# Design review: a nanobody against the molybdopterin synthase sulfur carrier subunit

Target, from Synechococcales: MAVSADLPSQVQVRLFAGLREAMGWSEQLVELAPAADATPHQLWRQLGLQPAHPPAGVRVAINQQFATWDASLAAGDELAFLPPISGG

Starting nanobody: EVQLVESGGGLVQPGRSLTLSCAASGFTGRILLSGWYRQAPGKQRELVAAIDDERTAYADSVKGRFTISRDNAKNSIYLQMNSLRPEDTALYYCARFTGGYWGGLKGYWGQGTQVTVSS

A model of the two together, with the target as the first chain:
Amino acid sequence: MAVSADLPSQVQVRLFAGLREAMGWSEQLVELAPAADATPHQLWRQLGLQPAHPPAGVRVAINQQFATWDASLAAGDELAFLPPISGG
Amino acid sequence: EVQLVESGGGLVQPGRSLTLSCAASGFTGRILLSGWYRQAPGKQRELVAAIDDERTAYADSVKGRFTISRDNAKNSIYLQMNSLRPEDTALYYCARFTGGYWGGLKGYWGQGTQVTVSS
């Protein structure tokens, strides 16, 4: 079922420290492609973040809750990326 | 010398609250991210909550019950743990992170404070 295929859906994307410094921005509003499932993996690619395949250890949070890279995003969600962390 | 001093753990009954504290000293670089991790016996260490200058995030199992906060004047972070459950029993570690390479972070860890939730 094509649900409002022409109606834009938006997600607020935010970067935690580390990624914020590396990318040079802290937040962007991103419009989701119609007819495609929106996931953190898809938005990473859509934003052109480097490297194009997220490095191991980058974590995602949706609405301040850690989530998987394949989780579904909905209009109005906040998606955050957290940097890789080396153990001490 | 970097030091992280954790406190506030203990034995409590289910449904009760605890506040964990972690004071940091000896850092020469800027702390970019801080967090609380926990490790129960036989399980892998898991990230419970993270905080930076603008944002927080939580593990699914604690969201709505735990709150991370920071006091920069005291160079400290806190974990308010409400509605504790037996499955929250673990050794809780404070972690503080400075810059590393390519957006990654170098971590510094406390020795942990035990939280035990049982009747």

The site spans three parts of the target: a stretch where F16 lies among charged residues such as R14 and R20, a loop from Q64 to F66, and the tail beginning at P83. The nanobody's CDR2 meets the first two, and its CDR3 lies along the tail. Numbering is sequential along each chain, and all mutations are in the binder. The structures and binding effects described here are computed predictions, with no measurement behind them.

## 1. Positions 32, 52 and 55

This variant changes L to Y at position 32, D to S at 52 and R to K at 55. Binder L32 grazes the target, D52 forms a salt bridge with target R20, and R55 rests on target R14, L15 and F16. Predicted binding is greatly reduced. No reliable pose emerges, though disrupted CDR2 contacts are a plausible cause.

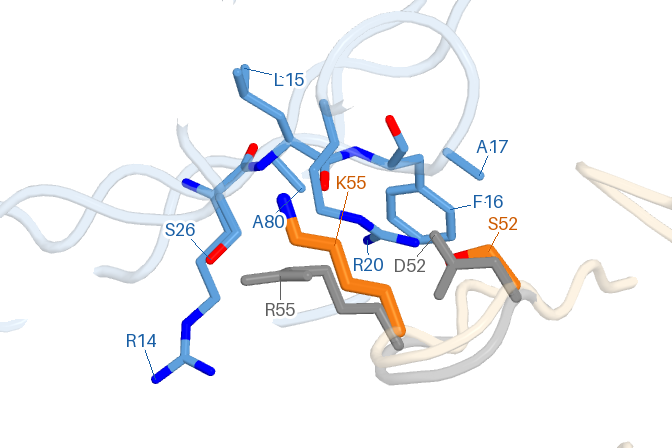
R to K at 55 and D to S at 52, overlaid on the earlier pose, with old side chains gray, new ones orange and target residues including F16 and R20 blue. Throughout, dashed lines are the polar contacts of just the one model drawn; the text follows the consensus of the predictions, so the two can differ.

## 2. Position 54

E to F at position 54 replaces a CDR2 residue that brushes target R20 and S26. The mutation is predicted to be very harmful. An acid probably suits this arginine-bearing surface better than an aromatic ring.

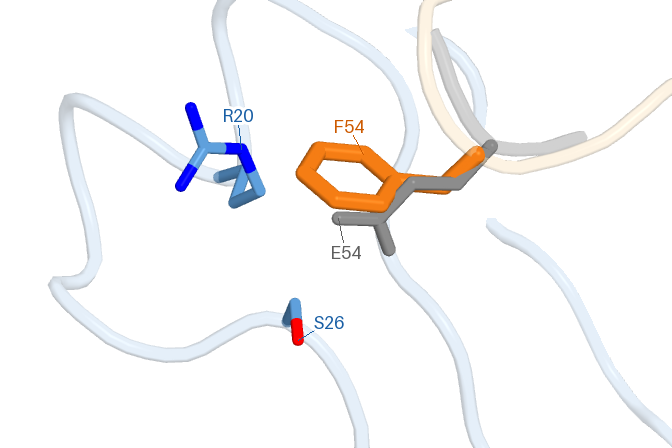
E to F at 54, beside target R20 and S26.

## 3. Positions 53, 54 and 56

D to P at position 53 comes with E to I at 54 and T to N at 56. Binder D53 has no steady partner, while E54 and T56 touch the target lightly. Predicted binding is sharply reduced. Losing the acid at 54 may matter again, or proline may distort CDR2.

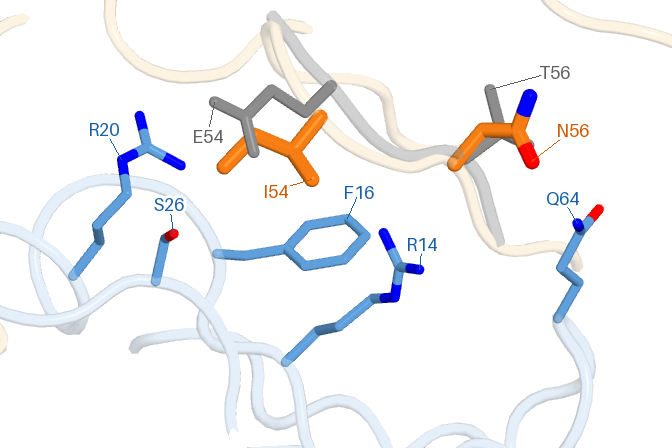
E to I at 54 and T to N at 56, near target F16, R20 and Q64.

## 4. Positions 55 and 102

R to G at position 55 is paired with W to F at 102. Besides its packing, binder R55 forms a salt bridge with target E27; W102 makes no lasting contact. The pair is predicted to diminish binding, perhaps because glycine leaves target F16 less covered.

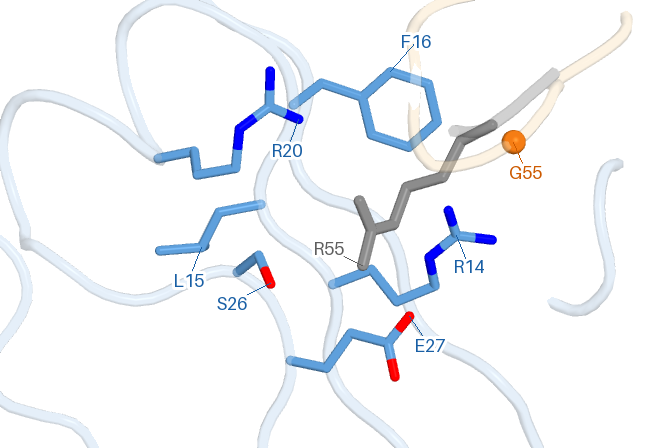
R to G at 55, with target R14, F16 and E27.

## 5. Positions 55, 103 and 107

The mutations are R to D at position 55, G to F at 103 and G to L at 107. Binder R55 covers target F16, G103 skims target L19 and P84, and G107 shares a backbone hydrogen bond with target S86. Predicted binding is much reduced. Aspartate may pack poorly, and either glycine site may lack room for bulk.

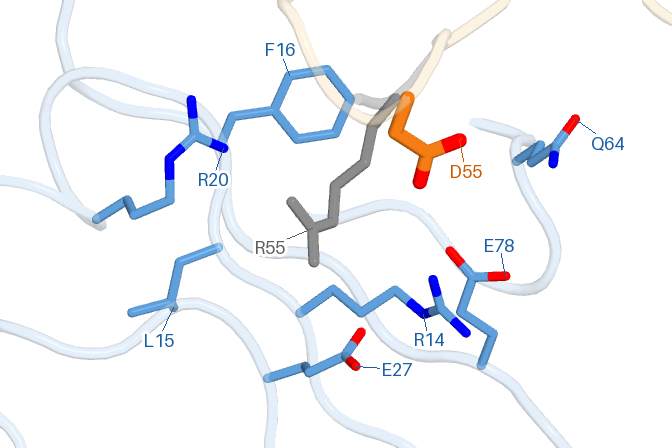
R to D at 55, overlaid on the earlier pose near target R14, F16 and E27.

## 6. Positions 58, 105 and 106

Y to A at position 58 joins L to R at 105 and K to H at 106. The backbone of binder Y58 bonds to target Q64 and F66, L105 leans on target P83, and K106 grazes the tail. The combination is predicted to diminish binding severely. One possible cause is placing a charge against the nonpolar proline ring.

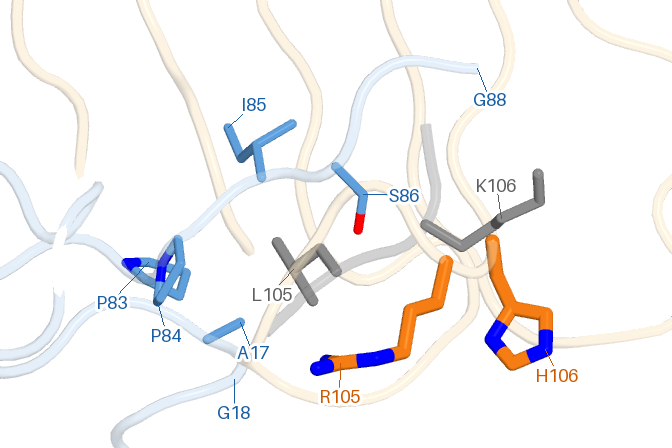
L to R at 105 and K to H at 106, overlaid on the earlier pose along target P83 to S86.

## 7. Position 105

L to F at position 105 changes only the leucine that sits against target P83 and bonds through its backbone to target P84 and S86. Predicted binding is greatly reduced. Since both side chains are hydrophobic, size or shape is the likelier problem.

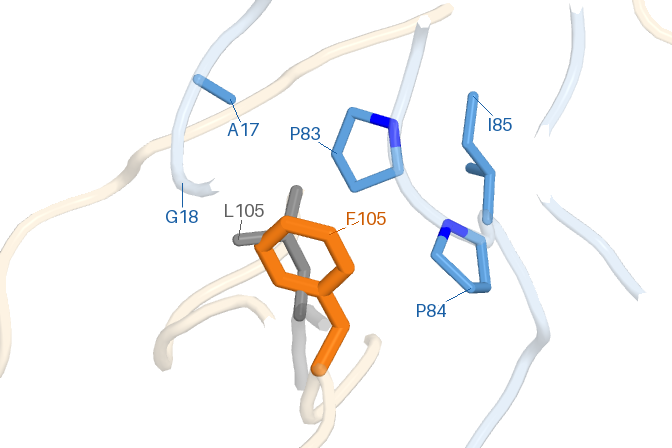
L to F at 105, near target G18, P83 and P84.

## 8. Positions 57, 58 and 102

This variant has A to Y at position 57, Y to T at 58 and W to Y at 102. Binder A57 and Y58 lie against target Q64 and F66, while W102 has no regular partner. The set is predicted to be harmful. Tyrosine at 57 could crowd the adjacent backbone pairing, but there is no dependable pose to confirm it.

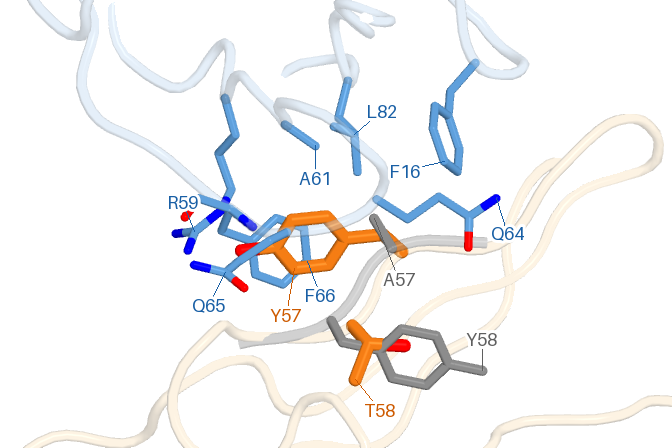
A to Y at 57 and Y to T at 58, overlaid on the earlier pose by target Q64 and F66.

## 9. Position 55

R to E at position 55 reverses the charge of the residue that covers target F16 and pairs with target E27. Predicted binding is strongly reduced. Despite nearby target R14 and R20, an acid may be repelled by E27 or be costly to bury.

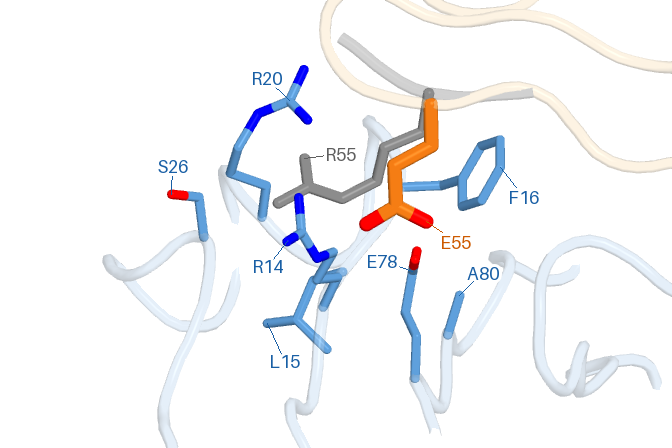
R to E at 55, overlaid on the earlier pose near target R14, F16 and R20.

## 10. Positions 102 and 108

W to Y at position 102 and Y to F at 108 alter CDR3 aromatics with no steady target contact. Predicted binding is improved, and this variant replaces the start as the running best. Neither new residue engages the target, and binder R55 loses its hydrogen bond to target L15, so the contacts do not explain the gain.

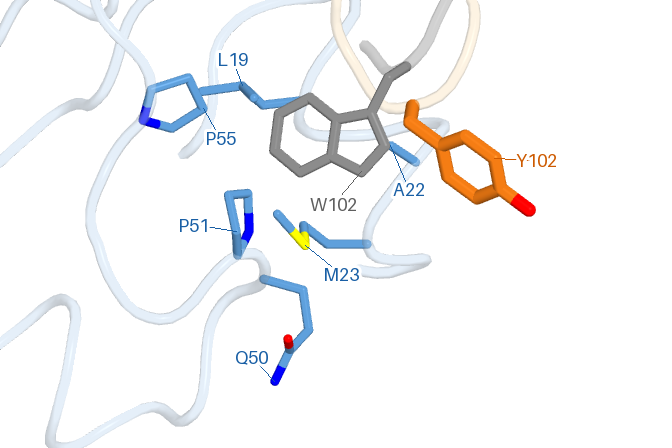
W to Y at 102, with target L19, A22 and M23.

## 11. Positions 54, 55 and 102

E to Y at position 54 and R to E at 55 accompany a reversion, Y to W at 102. In the running best, binder E54 pairs with target R20 and R55 with target E27; Y102 has no stable partner. The changes are predicted to be very harmful. Both salt bridges are sacrificed, and variant 9 suggests glutamate at 55 could suffice.

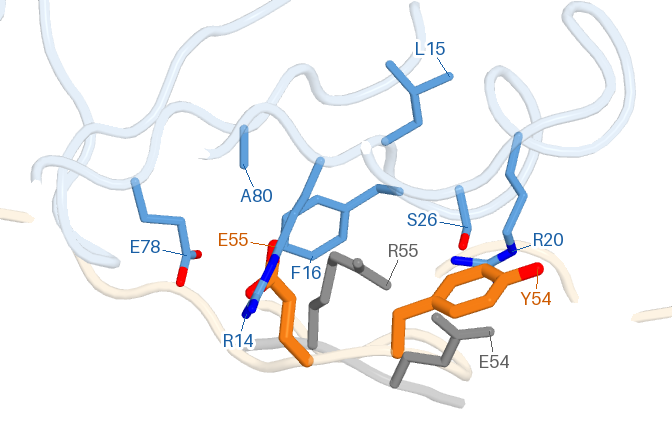
R to E at 55 and E to Y at 54, overlaid on the earlier pose near target R14 and R20.

## 12. Positions 105 and 107

L to F at position 105 is combined with G to Y at 107. Both old residues make backbone hydrogen bonds to the target's tail. Predicted binding is greatly reduced. As in variant 7, aromatic bulk may push CDR3 off the tail.

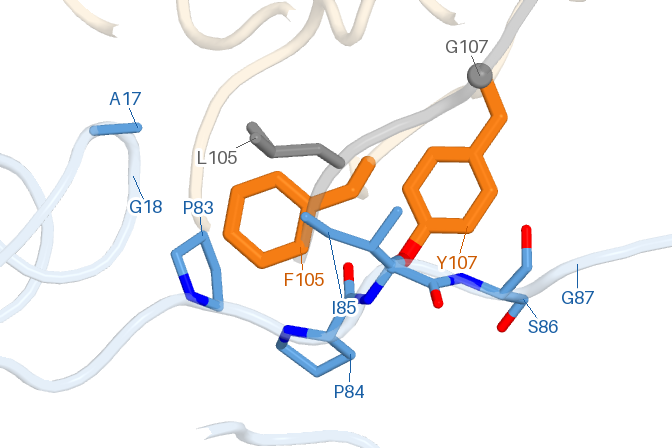
L to F at 105 and G to Y at 107, along target P83 to G87.

## 13. Position 55

M replaces the arginine that bonds to target S26 and E27 but sits near the like charges of target R14 and R20. This mutation, R to M at position 55, is predicted to boost binding and is carried forward. Binder M55 lies on target R14, L15 and F16, and binder E54 gains a salt bridge with R14. Methionine probably preserves the packing without the repulsion that either charge meets here.

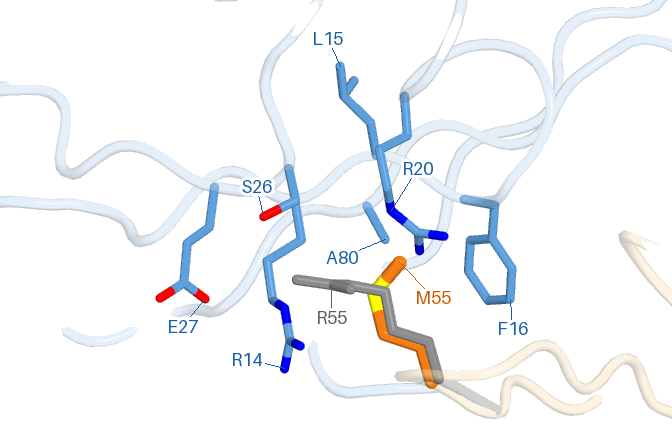
R to M at 55, with target R14, L15 and F16.

## 14. Positions 56, 97 and 100

The mutations are T to E at position 56, F to E at 97 and G to L at 100. Binder T56 brushes target F16 and Q64, F97 rests on target I85, and G100 has no consistent contact. Together they are predicted to be helpful, giving a new running best.

Binder E56 and E97 keep those partners, L100 reaches target E21, and Y101 now meets target L19 and V58, although L105 stops packing against target P83. Broader CDR3 coverage may explain the gain.

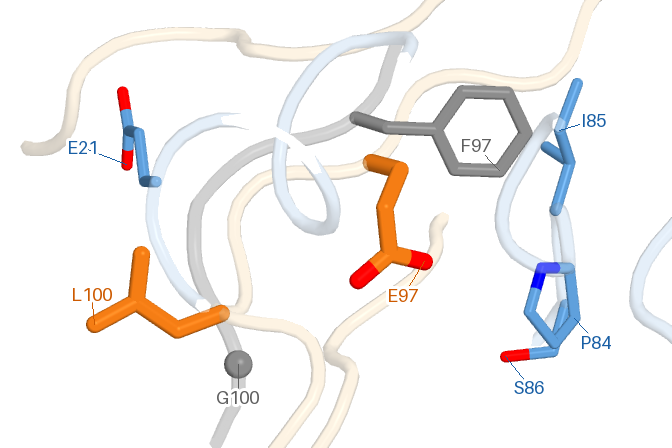
F to E at 97 and G to L at 100, near target E21 and I85.

## 15. Positions 34, 98 and 99

S to M at position 34 comes with T to V at 98 and G to P at 99. Only binder S34 has even a light contact, with target I85. Predicted binding is improved, and all three are carried forward.

Binder V98 packs against target P84 and S86 and makes a backbone hydrogen bond with P84. Binder R96 pairs its backbone with target S86, and framework Y37 bonds to target R59, while the contacts just gained by L100 and Y101 are lost. CDR3 seems to settle differently along the tail. Binder M34 and P99 have no steady partners, though proline may stiffen the loop.

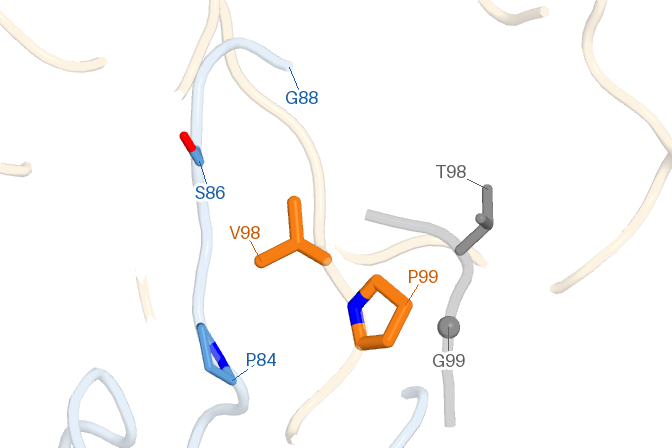
T to V at 98 and G to P at 99, with the old binder overlaid on the new pose by target P84 and S86.

## 16. Position 97

E to F at position 97 restores the starting residue. Binder E97 now hydrogen-bonds to the backbone of target G18 and touches target P83. The reversion is predicted to diminish binding greatly. F97 returns to target I85, and binder Y37 loses its bonds to target R59 and I85. In this CDR3 arrangement, glutamate appears to supply an anchor that phenylalanine cannot.

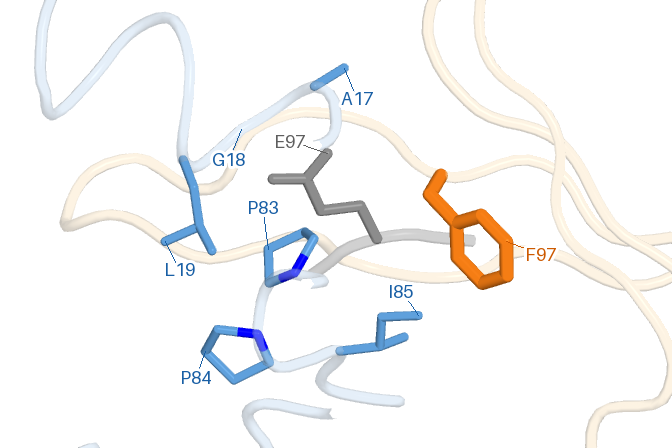
E to F at 97, with target G18, P83 and I85.

## 17. Positions 55 and 97

M to G at position 55 and E to F at 97 replace the side chains contacting target F16 and G18, respectively. Predicted binding is sharply reduced. No trustworthy pose results; lost packing may compound the cost of the reversion.

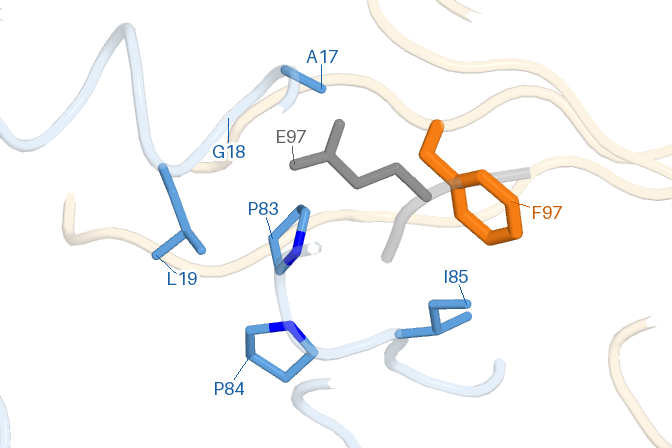
E to F at 97, near target A17, G18 and P83.

## 18. Position 100

L to I at position 100 reshapes a side chain that now lies on target L19 and P84. Predicted binding is essentially unchanged, so the running best keeps leucine. Isoleucine contacts target P55, V58 and P84, apparently trading one hydrophobic fit for another.

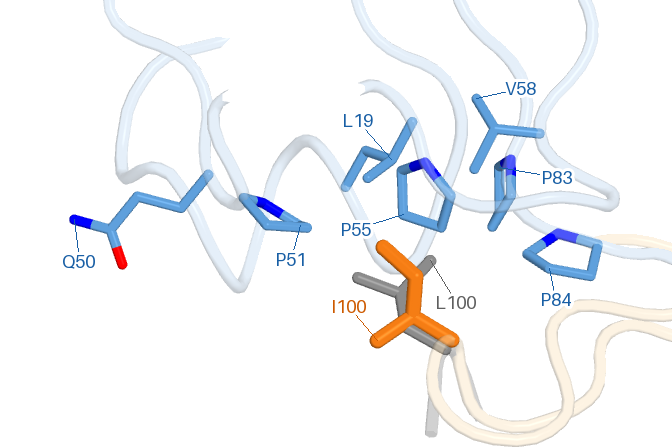
L to I at 100, among target L19, P55, V58 and P84.

## The overall best design

Variant 15 is the best, with predicted binding greatly improved over the start. It accumulates the mutations of variants 10, 13, 14 and 15.

Final sequence: EVQLVESGGGLVQPGRSLTLSCAASGFTGRILLMGWYRQAPGKQRELVAAIDDEMEAYADSVKGRFTISRDNAKNSIYLQMNSLRPEDTALYYCAREVPLYYGGLKGFWGQGTQVTVSS

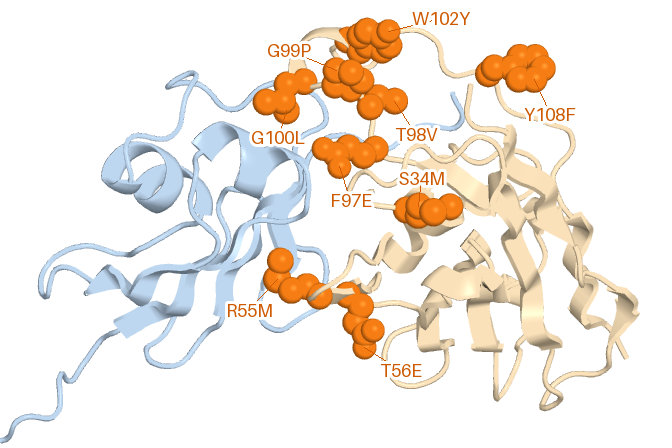
The final complex, with the target pale blue, the binder pale orange and mutated side chains as orange spheres.

## What this target wants

Around target F16, the predictions favor neutral, flexible methionine at binder position 55, with acids at 52 and 54 facing the target's arginines. At the target's Q64 to F66 loop, they support keeping small A57 and the backbone pairing of Y58, although neither was mutated alone.

Along the target's tail, the favored design uses backbone hydrogen bonds from binder R96 and V98, supported by L33, Y37 and L47. It has glutamate at 97 to reach target G18, and either leucine or isoleucine suits position 100.

The clearest things to avoid are glutamate at 55 and phenylalanine at 54, along with phenylalanine at 105 in the starting CDR3 arrangement or at 97 in the final one.